The target was a DUF4219 domain-containing protein from Obtectomera: MASSIKIDRLTGDNYDTWKINMRAILIKDDLWEYVSGALPKPQLSDSKYADWIKMDRKAESDLLLSISPSELAALVGWS

The starting minibinder was: DEEFSLREAKEIVEKAAKKLAKAKEDDRYWFFFLFIARKIRDLIEDAEEAGEDDEALIASTKSSINRYVRMLLKLEERANLDEEEED

Computed backbone of the complex, before any changes:
């Protein structure tokens, strides 16, 4: 991963820097269109549905990994 | 745990989208709002496309919608702490 750049995880105080880096990573991995909605989900019966879902889950994973575990738990109430 | 109808989920997503458009780069969780709102809309579309033909799929999809809607509401609540005090 020659261009794998680690970024600081989202906290309460670093959103401006985090969003710049996060967008760049998503664009580099071709995932920005899933986050932004520019690449619409195919219909349930479409043969591309499973592949689209796989990429969408990659985008979600990148976002969830970019937020601290304790902050994510506090925000979504998983406990 | 409260369940949201598809109509309620659409309303919640639309309200969140209006706040995101207004609060733009000041919204602390902008990327999460953007992605979660998009995911909820996609899941609503799936439930509507399944129609009456697959009750198990519809139930599973609605369960996912409810989880993401709760997540969206929590993110909105946290973002409002540092956003404009009133909409």
């Amino acid at each position: 991963m020659a261009s794998s750049i680690k970024i600081d995880r989202l906290t309460g105080d670093n959103y401006d820097t985090w969003k710049i880096n996060m967008r760049a990573i998503l664009i580099k991995d071709d995932l920005w269109e899933y986050v932004s909605g520019a690449l619409p989900k195919p219909q349930l019966s479409d043969s591309k549905y499973a592949d689209w879902i796989k990429m969408d889950r990659k985008a979600e994973s990148d976002l969830l990994l970019s937020i601290s575990p304790s902050e994510l738990a506090a925000l979504v109430g998983w406990s | 745990d409260e369940e949201f109808s598809l109509r309620e989920a659409k309303e919640i997503v639309e309200k969140a989208a209006k706040k995101l458009a207004k609060a733009k780069e000041d919204d602390r969780y902008w990327f999460f709002f953007l992605f979660i709102a998009r995911k909820i809309r996609d899941l609503i579309e799936d439930a509507e496309e399944a129609g009456e033909d697959d009750e198990a799929l519809i139930a599973s999809t609605k369960s996912s919608i409810n989880r993401y809607v709760r997540m969206l509401l929590k993110l909105e609540e946290r973002a409002n702490l540092d956003e404009e005090e009133e909409d």

All structures and binding effects described here, however plausible, were computed rather than measured.

The first mutant carried Phe31→Leu/Phe35→Tyr/Tyr68→His. Binder Phe31 had rested against target Trp18, Lys19, Arg23 and Trp32, and Phe35 against target Val35, Asp56, Glu60 and Leu63, while Tyr68 hydrogen-bonded to that same glutamate. When introduced together, the substitutions had little effect on predicted binding, and the starting design remained the parent. The new Tyr35 hydrogen-bonded to target Asp56, but binder Asp27 lost a backbone bond to target Tyr15, so gains and losses may have cancelled.

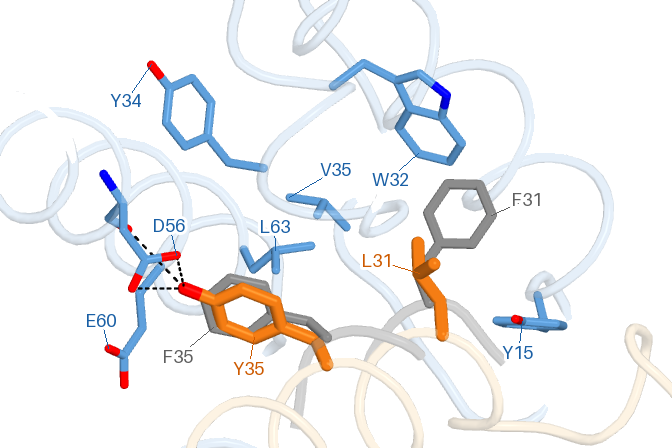
Phe35→Tyr/Phe31→Leu, with old side chains gray, new ones orange, and target residues including Trp32, Asp56 and Leu63 blue. Here and below, any dashes link polar atoms that lie close in one sampled model; the text counts only contacts that most of the models share.

Asp1→Ser/Phe31→Leu paired the same helix 2 substitution with one at the N-terminus, which had no lasting target contact. With these applied, predicted binding was enhanced, and the mutant became the parent. Leu31 nestled among target Trp18, Trp32, Val35 and Leu63, while Ser1 stayed free. Leucine probably fitted this hydrophobic patch better than the larger ring, although it was never tested alone.

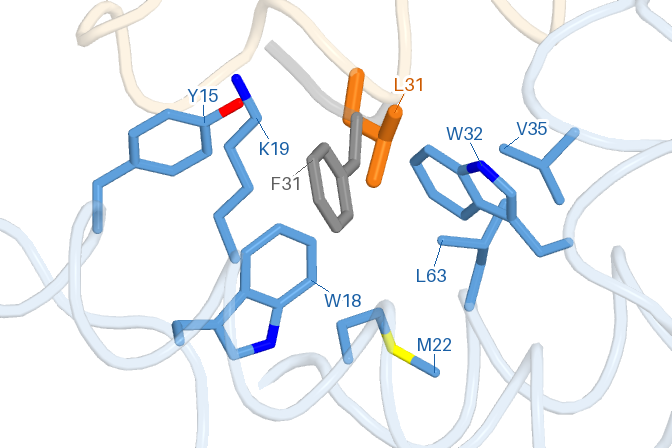
Phe31→Leu among target Trp18, Trp32, Val35 and Leu63.

In Glu25→Ala/Arg28→Glu/Asp46→Thr, the loop residue Glu25 had formed a salt bridge with target Lys19, and Arg28 had leaned on target Tyr15. Asp46, in helix 2, had paired with target Lys41 and hydrogen-bonded to target Tyr49. Following the substitutions, the complex showed greatly impaired predicted binding. The binder could not be placed reliably, perhaps because two widely separated salt bridges were removed at once.

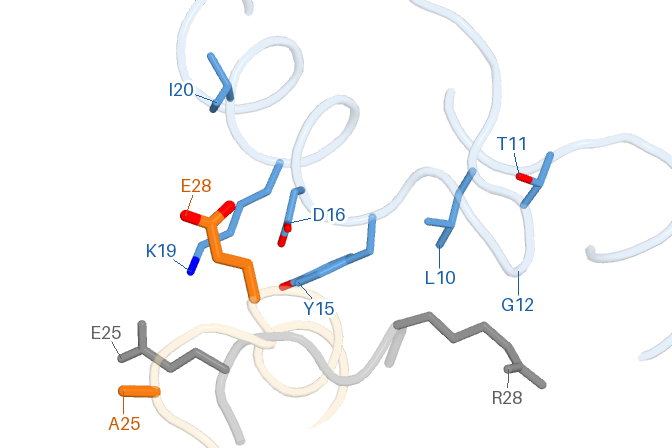
Arg28→Glu/Glu25→Ala, overlaid on the parent's pose, near target Gly12, Tyr15 and Lys19.

Leu75→Thr/Glu77→Lys altered helix 3, where binder Leu75 touched the target's own Leu75 and Glu77 had no regular partner. Benchmarked against the parent, the mutant ranked about equally for predicted binding and was not kept. Threonine preserved the contact, suggesting that a large hydrophobic side chain was not essential there.

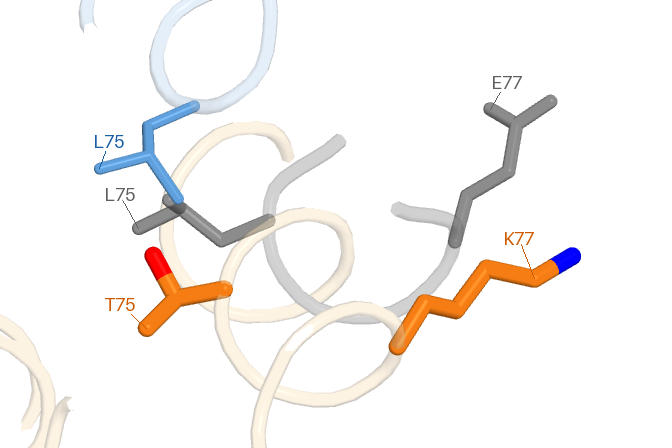
Leu75→Thr/Glu77→Lys with target Leu75.

In Tyr29→Glu/Met71→Gln/Leu75→Ala, the loop residue Tyr29 had hydrogen-bonded to target Glu71, Met71 had no persistent contact, and Leu75 had met target Leu75. Predicted affinity after these substitutions was sharply reduced, and no dependable complex emerged. A carboxylate at position 29 might repel target Glu71, though the helix 3 changes could also have contributed.

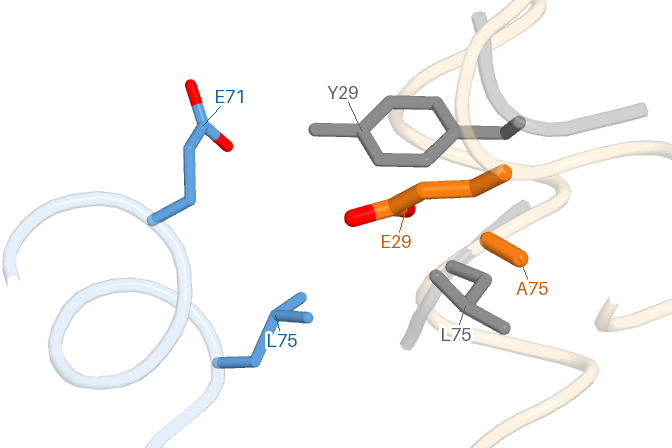
Tyr29→Glu/Leu75→Ala, overlaid on the parent's pose, beside target Glu71 and Leu75.

Glu25→Ser/Asp27→Asn/Asp46→Ser/Glu49→Met replaced four acidic residues. Glu25 and Asp46 had paired with target Lys19 and Lys41, Asp27 had grazed target Tyr15, and Glu49 had hydrogen-bonded to the backbone of target Leu44. All told, the mutant was predicted to bind far more weakly. Its placement was uncertain, plausibly because neutral side chains no longer complemented the target's lysines.

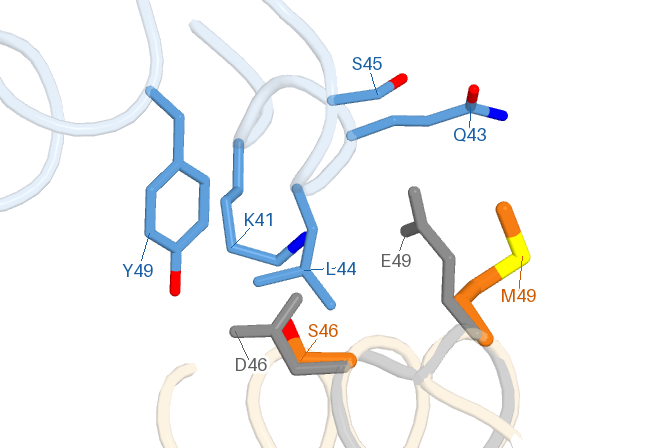
Asp46→Ser/Glu49→Met, overlaid on the parent's pose, near target Lys41, Leu44 and Tyr49.

Asp26→Tyr/Ala50→Arg changed two peripheral residues: Asp26 had brushed target Tyr15 and Asp16, and Ala50 target Leu44. When introduced into the parent, the pair severely impaired predicted binding and left the binding mode unresolved. Such slight contacts did not explain the loss, though added bulk was a possible cause.

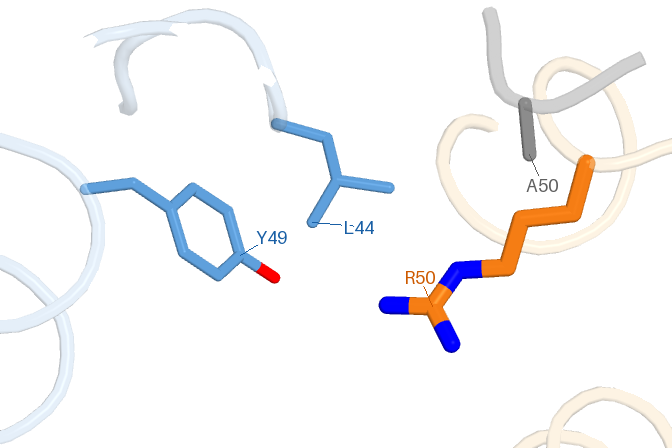
Ala50→Arg beside target Leu44 and Tyr49.

Of the residues changed in Glu11→Arg/Phe35→Tyr/Arg70→His/Met71→Phe, only Phe35 had steadily engaged the target, around its Val35, Asp56 and Leu63. With these applied, computed binding was roughly maintained, and the parent stood. Tyr35 again hydrogen-bonded to target Asp56, and Phe71 reached target Leu64, Leu75 and Val76. Binder Arg38, however, lost its salt bridge to that aspartate, possibly offsetting the gains.

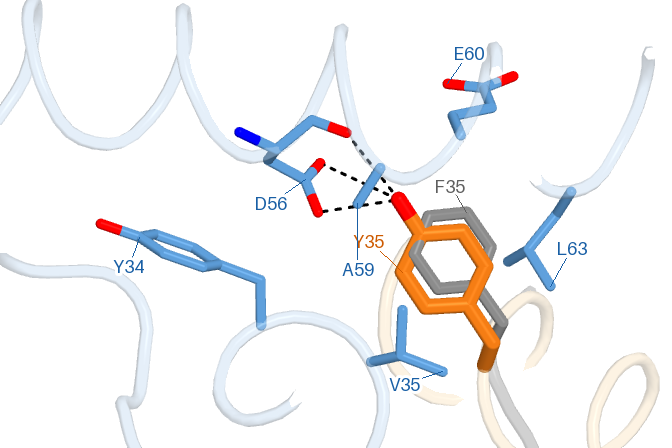
Phe35→Tyr among target Val35, Asp56, Glu60 and Leu63.

In Asp27→Asn/Leu34→Phe/Asp46→Trp/Arg78→Gln, the first two residues had only skimmed target Tyr15 and Val35, whereas Asp46 and Arg78 had formed salt bridges with target Lys41 and Glu71. Following the substitutions, modelled binding was much impaired, with no trustworthy arrangement of the chains. Losing both ion pairs was a likely cause, perhaps compounded by a bulky indole in a polar site.

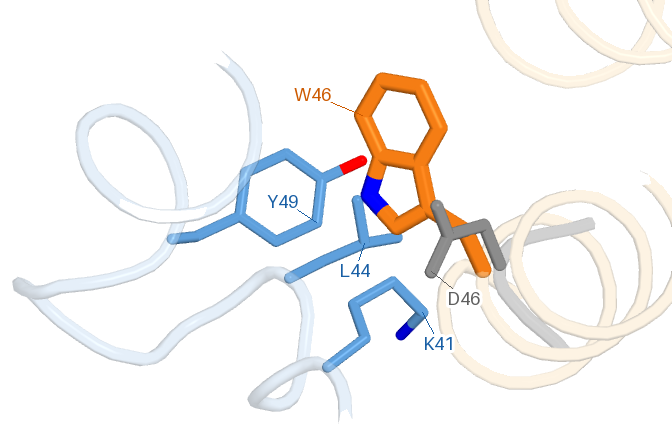
Asp46→Trp, overlaid on the parent's pose, near target Lys41, Leu44 and Tyr49.

Before Phe32→Ile/Arg38→Lys/Met71→Phe, Phe32 lay against target Leu10, Trp18, Leu63 and Ile67, Arg38 engaged target Tyr34, Trp52 and Asp56, and Met71 had no steady partner. Compared with the parent, the mutant ranked about level for predicted binding and was set aside. Ile32 retained target Trp18 and Ile67, and Lys38 kept the salt bridge, so both seemed adequate replacements. The added contacts of Phe71 again came with no net gain.

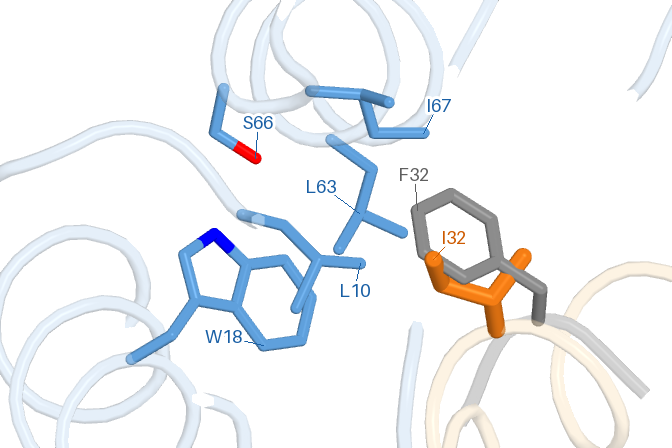
Phe32→Ile among target Leu10, Trp18, Leu63 and Ile67.

Asp27→Tyr/Trp30→Ile/Leu31→Trp/Asp46→Glu involved two residues lightly touching target Tyr15, the leucine beside the target's tryptophans, and the partner of target Lys41. Expected affinity afterwards was greatly reduced, and the binder's position was ill defined. Tryptophan may have overfilled the hydrophobic patch, and glutamate, despite conserving charge, may have been too long to reproduce the bonds of Asp46.

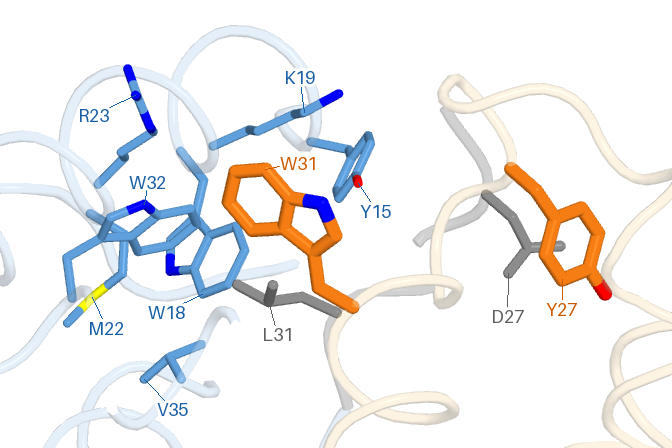
Leu31→Trp/Asp27→Tyr near target Tyr15, Trp18 and Trp32.

In Trp30→Ile/Phe35→Val/Arg38→Tyr/Arg78→Thr, Trp30 had grazed target Tyr15, Phe35 had covered the surface around target Val35 and Leu63, and the arginines had paired with target Asp56 and Glu71. Overall, the mutant was predicted to bind much more weakly. No reliable structure resulted, but the loss of an aromatic ring and two complementary charges offered a reasonable explanation.

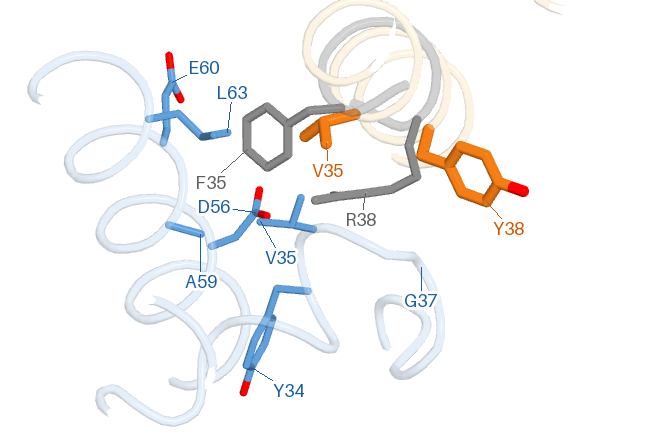
Phe35→Val/Arg38→Tyr, overlaid on the parent's pose, near target Val35, Asp56 and Leu63.

Arg28→Glu/Phe32→Met/Ala50→Pro changed residues that had touched, respectively, target Tyr15, the patch around target Trp18 and, faintly, target Leu44. Once introduced, the substitutions strongly impaired computed binding, leaving the geometry in doubt. Proline may have distorted helix 2, and the charge reversal may have disturbed an already acidic loop, but neither could be separated from the methionine.

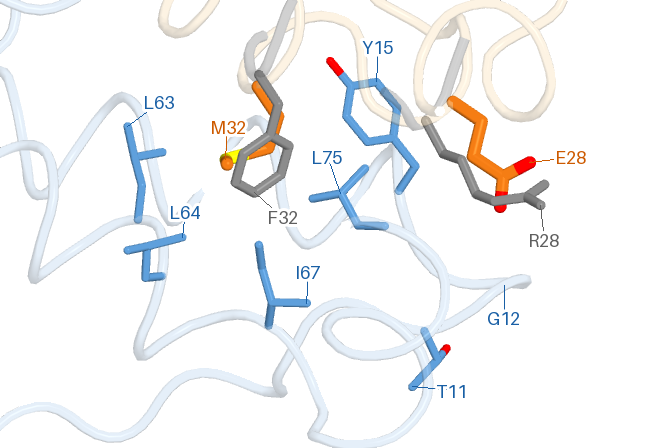
Phe32→Met/Arg28→Glu near target Gly12, Tyr15, Leu63 and Ile67.

Phe32→Ile/Arg70→His/Lys74→Asn combined the position facing target Trp18 with two in helix 3, where Arg70 had no stable contact and Lys74 just reached target Ala74 and Val76. With these applied, predicted binding was enhanced, and this mutant became the parent. Asn74 hydrogen-bonded to the backbone of target Leu75, Trp30 and Leu31 gained backbone bonds to target Tyr15, and Glu49 bonded to the backbone of target Ser45. Ile32 and His70 had each appeared in neutral mutants, so Asn74 was a plausible contributor, though not an isolated one.

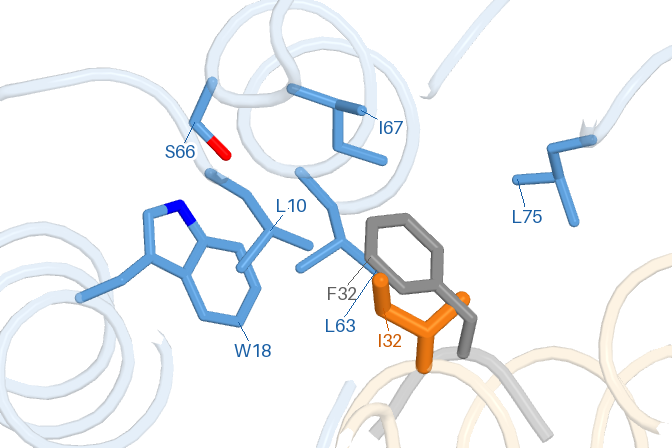
Phe32→Ile with target Trp18, Leu63, Ile67 and Leu75.

In Arg28→Met/Lys39→Phe/Asp46→Gln, Arg28 had made only glancing contacts, but Lys39 had bridged target Asp56 and Glu60, and Asp46 had held target Lys41 and Tyr49. Following the substitutions, the complex showed far poorer predicted binding and could not be modelled with confidence. Removing charges that matched both an acidic and a basic site probably loosened helix 2 from the target.

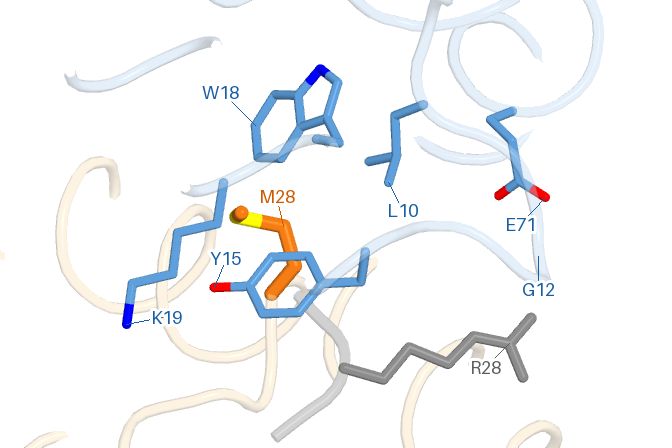
Arg28→Met, overlaid on the parent's pose, near target Gly12, Tyr15 and Glu71.

Before Tyr29→Val/Glu49→Tyr, Tyr29 touched target Leu10 and bonded to target Glu71, while Glu49 bonded to the backbone of target Leu44 and Ser45. Set against the parent, the mutant ranked far lower for predicted binding, without a settled orientation. Valine has no hydroxyl, and tyrosine probably could not mimic a carboxylate's hold on the backbone; either loss might have mattered.

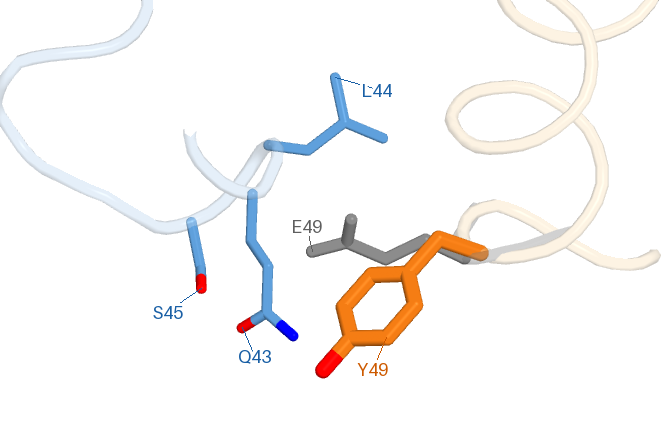
Glu49→Tyr, overlaid on the parent's pose, beside target Gln43, Leu44 and Ser45.

In Phe35→Tyr/Glu45→Tyr/Glu49→Thr/Arg67→Thr, Phe35 had contacted target Val35, Glu60 and Leu63, Glu45 had paired with target Lys41, Glu49 had gripped the target loop at Leu44, and Arg67 had no regular partner. Predicted affinity after these substitutions was greatly reduced. Tyr35 bonded to target Asp56 and Tyr45 to target Gln43, but Thr49 made no lasting contact, and the salt bridges from binder positions 38 and 45 disappeared. Since Tyr35 had been tolerated earlier, the weaker hold on the target loop was the likelier cause.

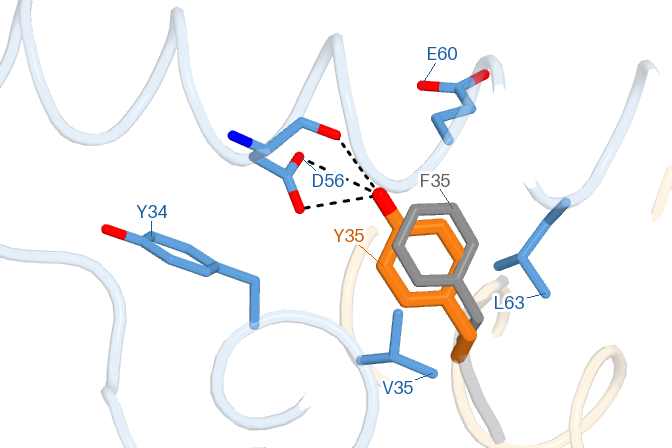
Phe35→Tyr near target Val35, Asp56, Glu60 and Leu63.

Asp46→Gln/Glu49→Trp replaced two carboxylates, one bonded to target Lys41 and Tyr49 and the other to the backbone of target Leu44 and Ser45. All told, the mutant was expected to bind far more weakly, and no convincing complex was found. With nothing else changed, this suggested that at least one of these acids anchored the binder.

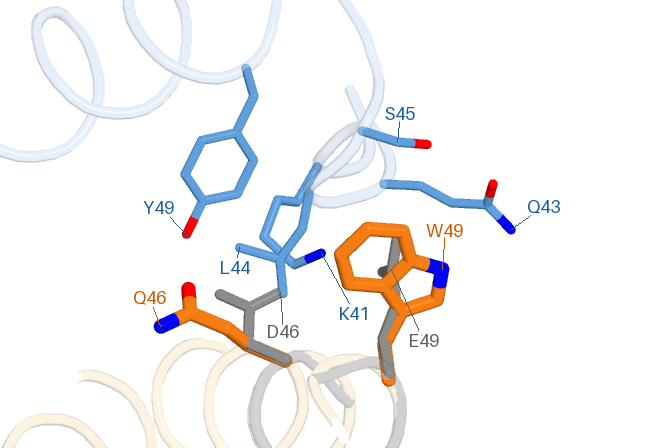
Glu49→Trp/Asp46→Gln, overlaid on the parent's pose, near target Lys41, Leu44, Ser45 and Tyr49.

In Glu11→Arg/Phe35→Tyr/Asp42→Asn/Tyr68→His, Glu11 had no steady contact, Phe35 had adjoined target Val35, Glu60 and Leu63, Asp42 had touched target Lys41, and Tyr68 had bonded to target Glu60. When introduced into the parent, the substitutions improved predicted binding and were kept. Tyr35 hydrogen-bonded to the side chain and backbone of target Asp56, Arg38 shifted from that aspartate to the backbone of target Val35, and Asn42 and His68 preserved the earlier contacts. Tyr35 had made the same bonds in mutants that did not improve, so the gain presumably depended on the combination or on the changed parent.

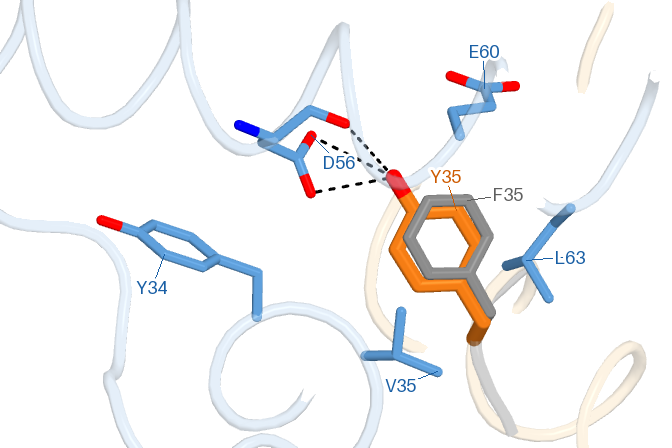
Phe35→Tyr with target Tyr34, Val35, Asp56, Glu60 and Leu63.

This mutant was the best overall, with a confidently modelled interface and far better predicted binding than the starting design. It carried Asp1→Ser/Glu11→Arg/Phe31→Leu/Phe32→Ile/Phe35→Tyr/Asp42→Asn/Tyr68→His/Arg70→His/Lys74→Asn, giving the sequence: SEEFSLREAKRIVEKAAKKLAKAKEDDRYWLIFLYIARKIRNLIEDAEEAGEDDEALIASTKSSINRHVHMLLNLEERANLDEEEED

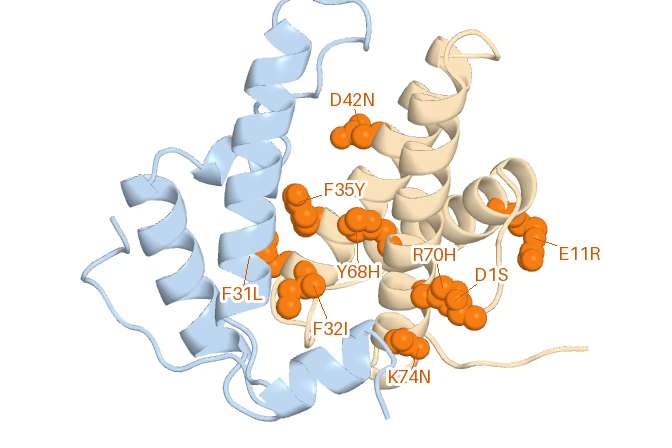
The final complex, with the target pale blue, the binder pale orange, and side chains differing from the start as orange spheres.

The predictions favored a binder whose helix 2 offered a hydrophobic center flanked by matched charges. Medium-sized aliphatic residues, Leu31 and Ile32, suited the patch around target Trp18, and position 35 suited an aromatic ring, with tyrosine able to bond to target Asp56. Positive side chains were favored at 38 and 39, near target Asp56 and Glu60, and at 78, opposite target Glu71. Acids were favored at 25, facing target Lys19, and at 45, 46 and 49, along the target loop from Lys41 to Ser45. Binder Tyr29, His68 and Asn74 supplied further hydrogen bonds.

The predictions disfavored every mutant that replaced binder Glu25, Arg28, Tyr29, Asp46, Glu49 or Arg78, as well as those with tryptophan at 31, valine at 35, phenylalanine at 39, or arginine or proline at 50. These substitutions always came with others, so individual blame remained uncertain, but the most consistent lesson was to keep Asp46 and Glu49.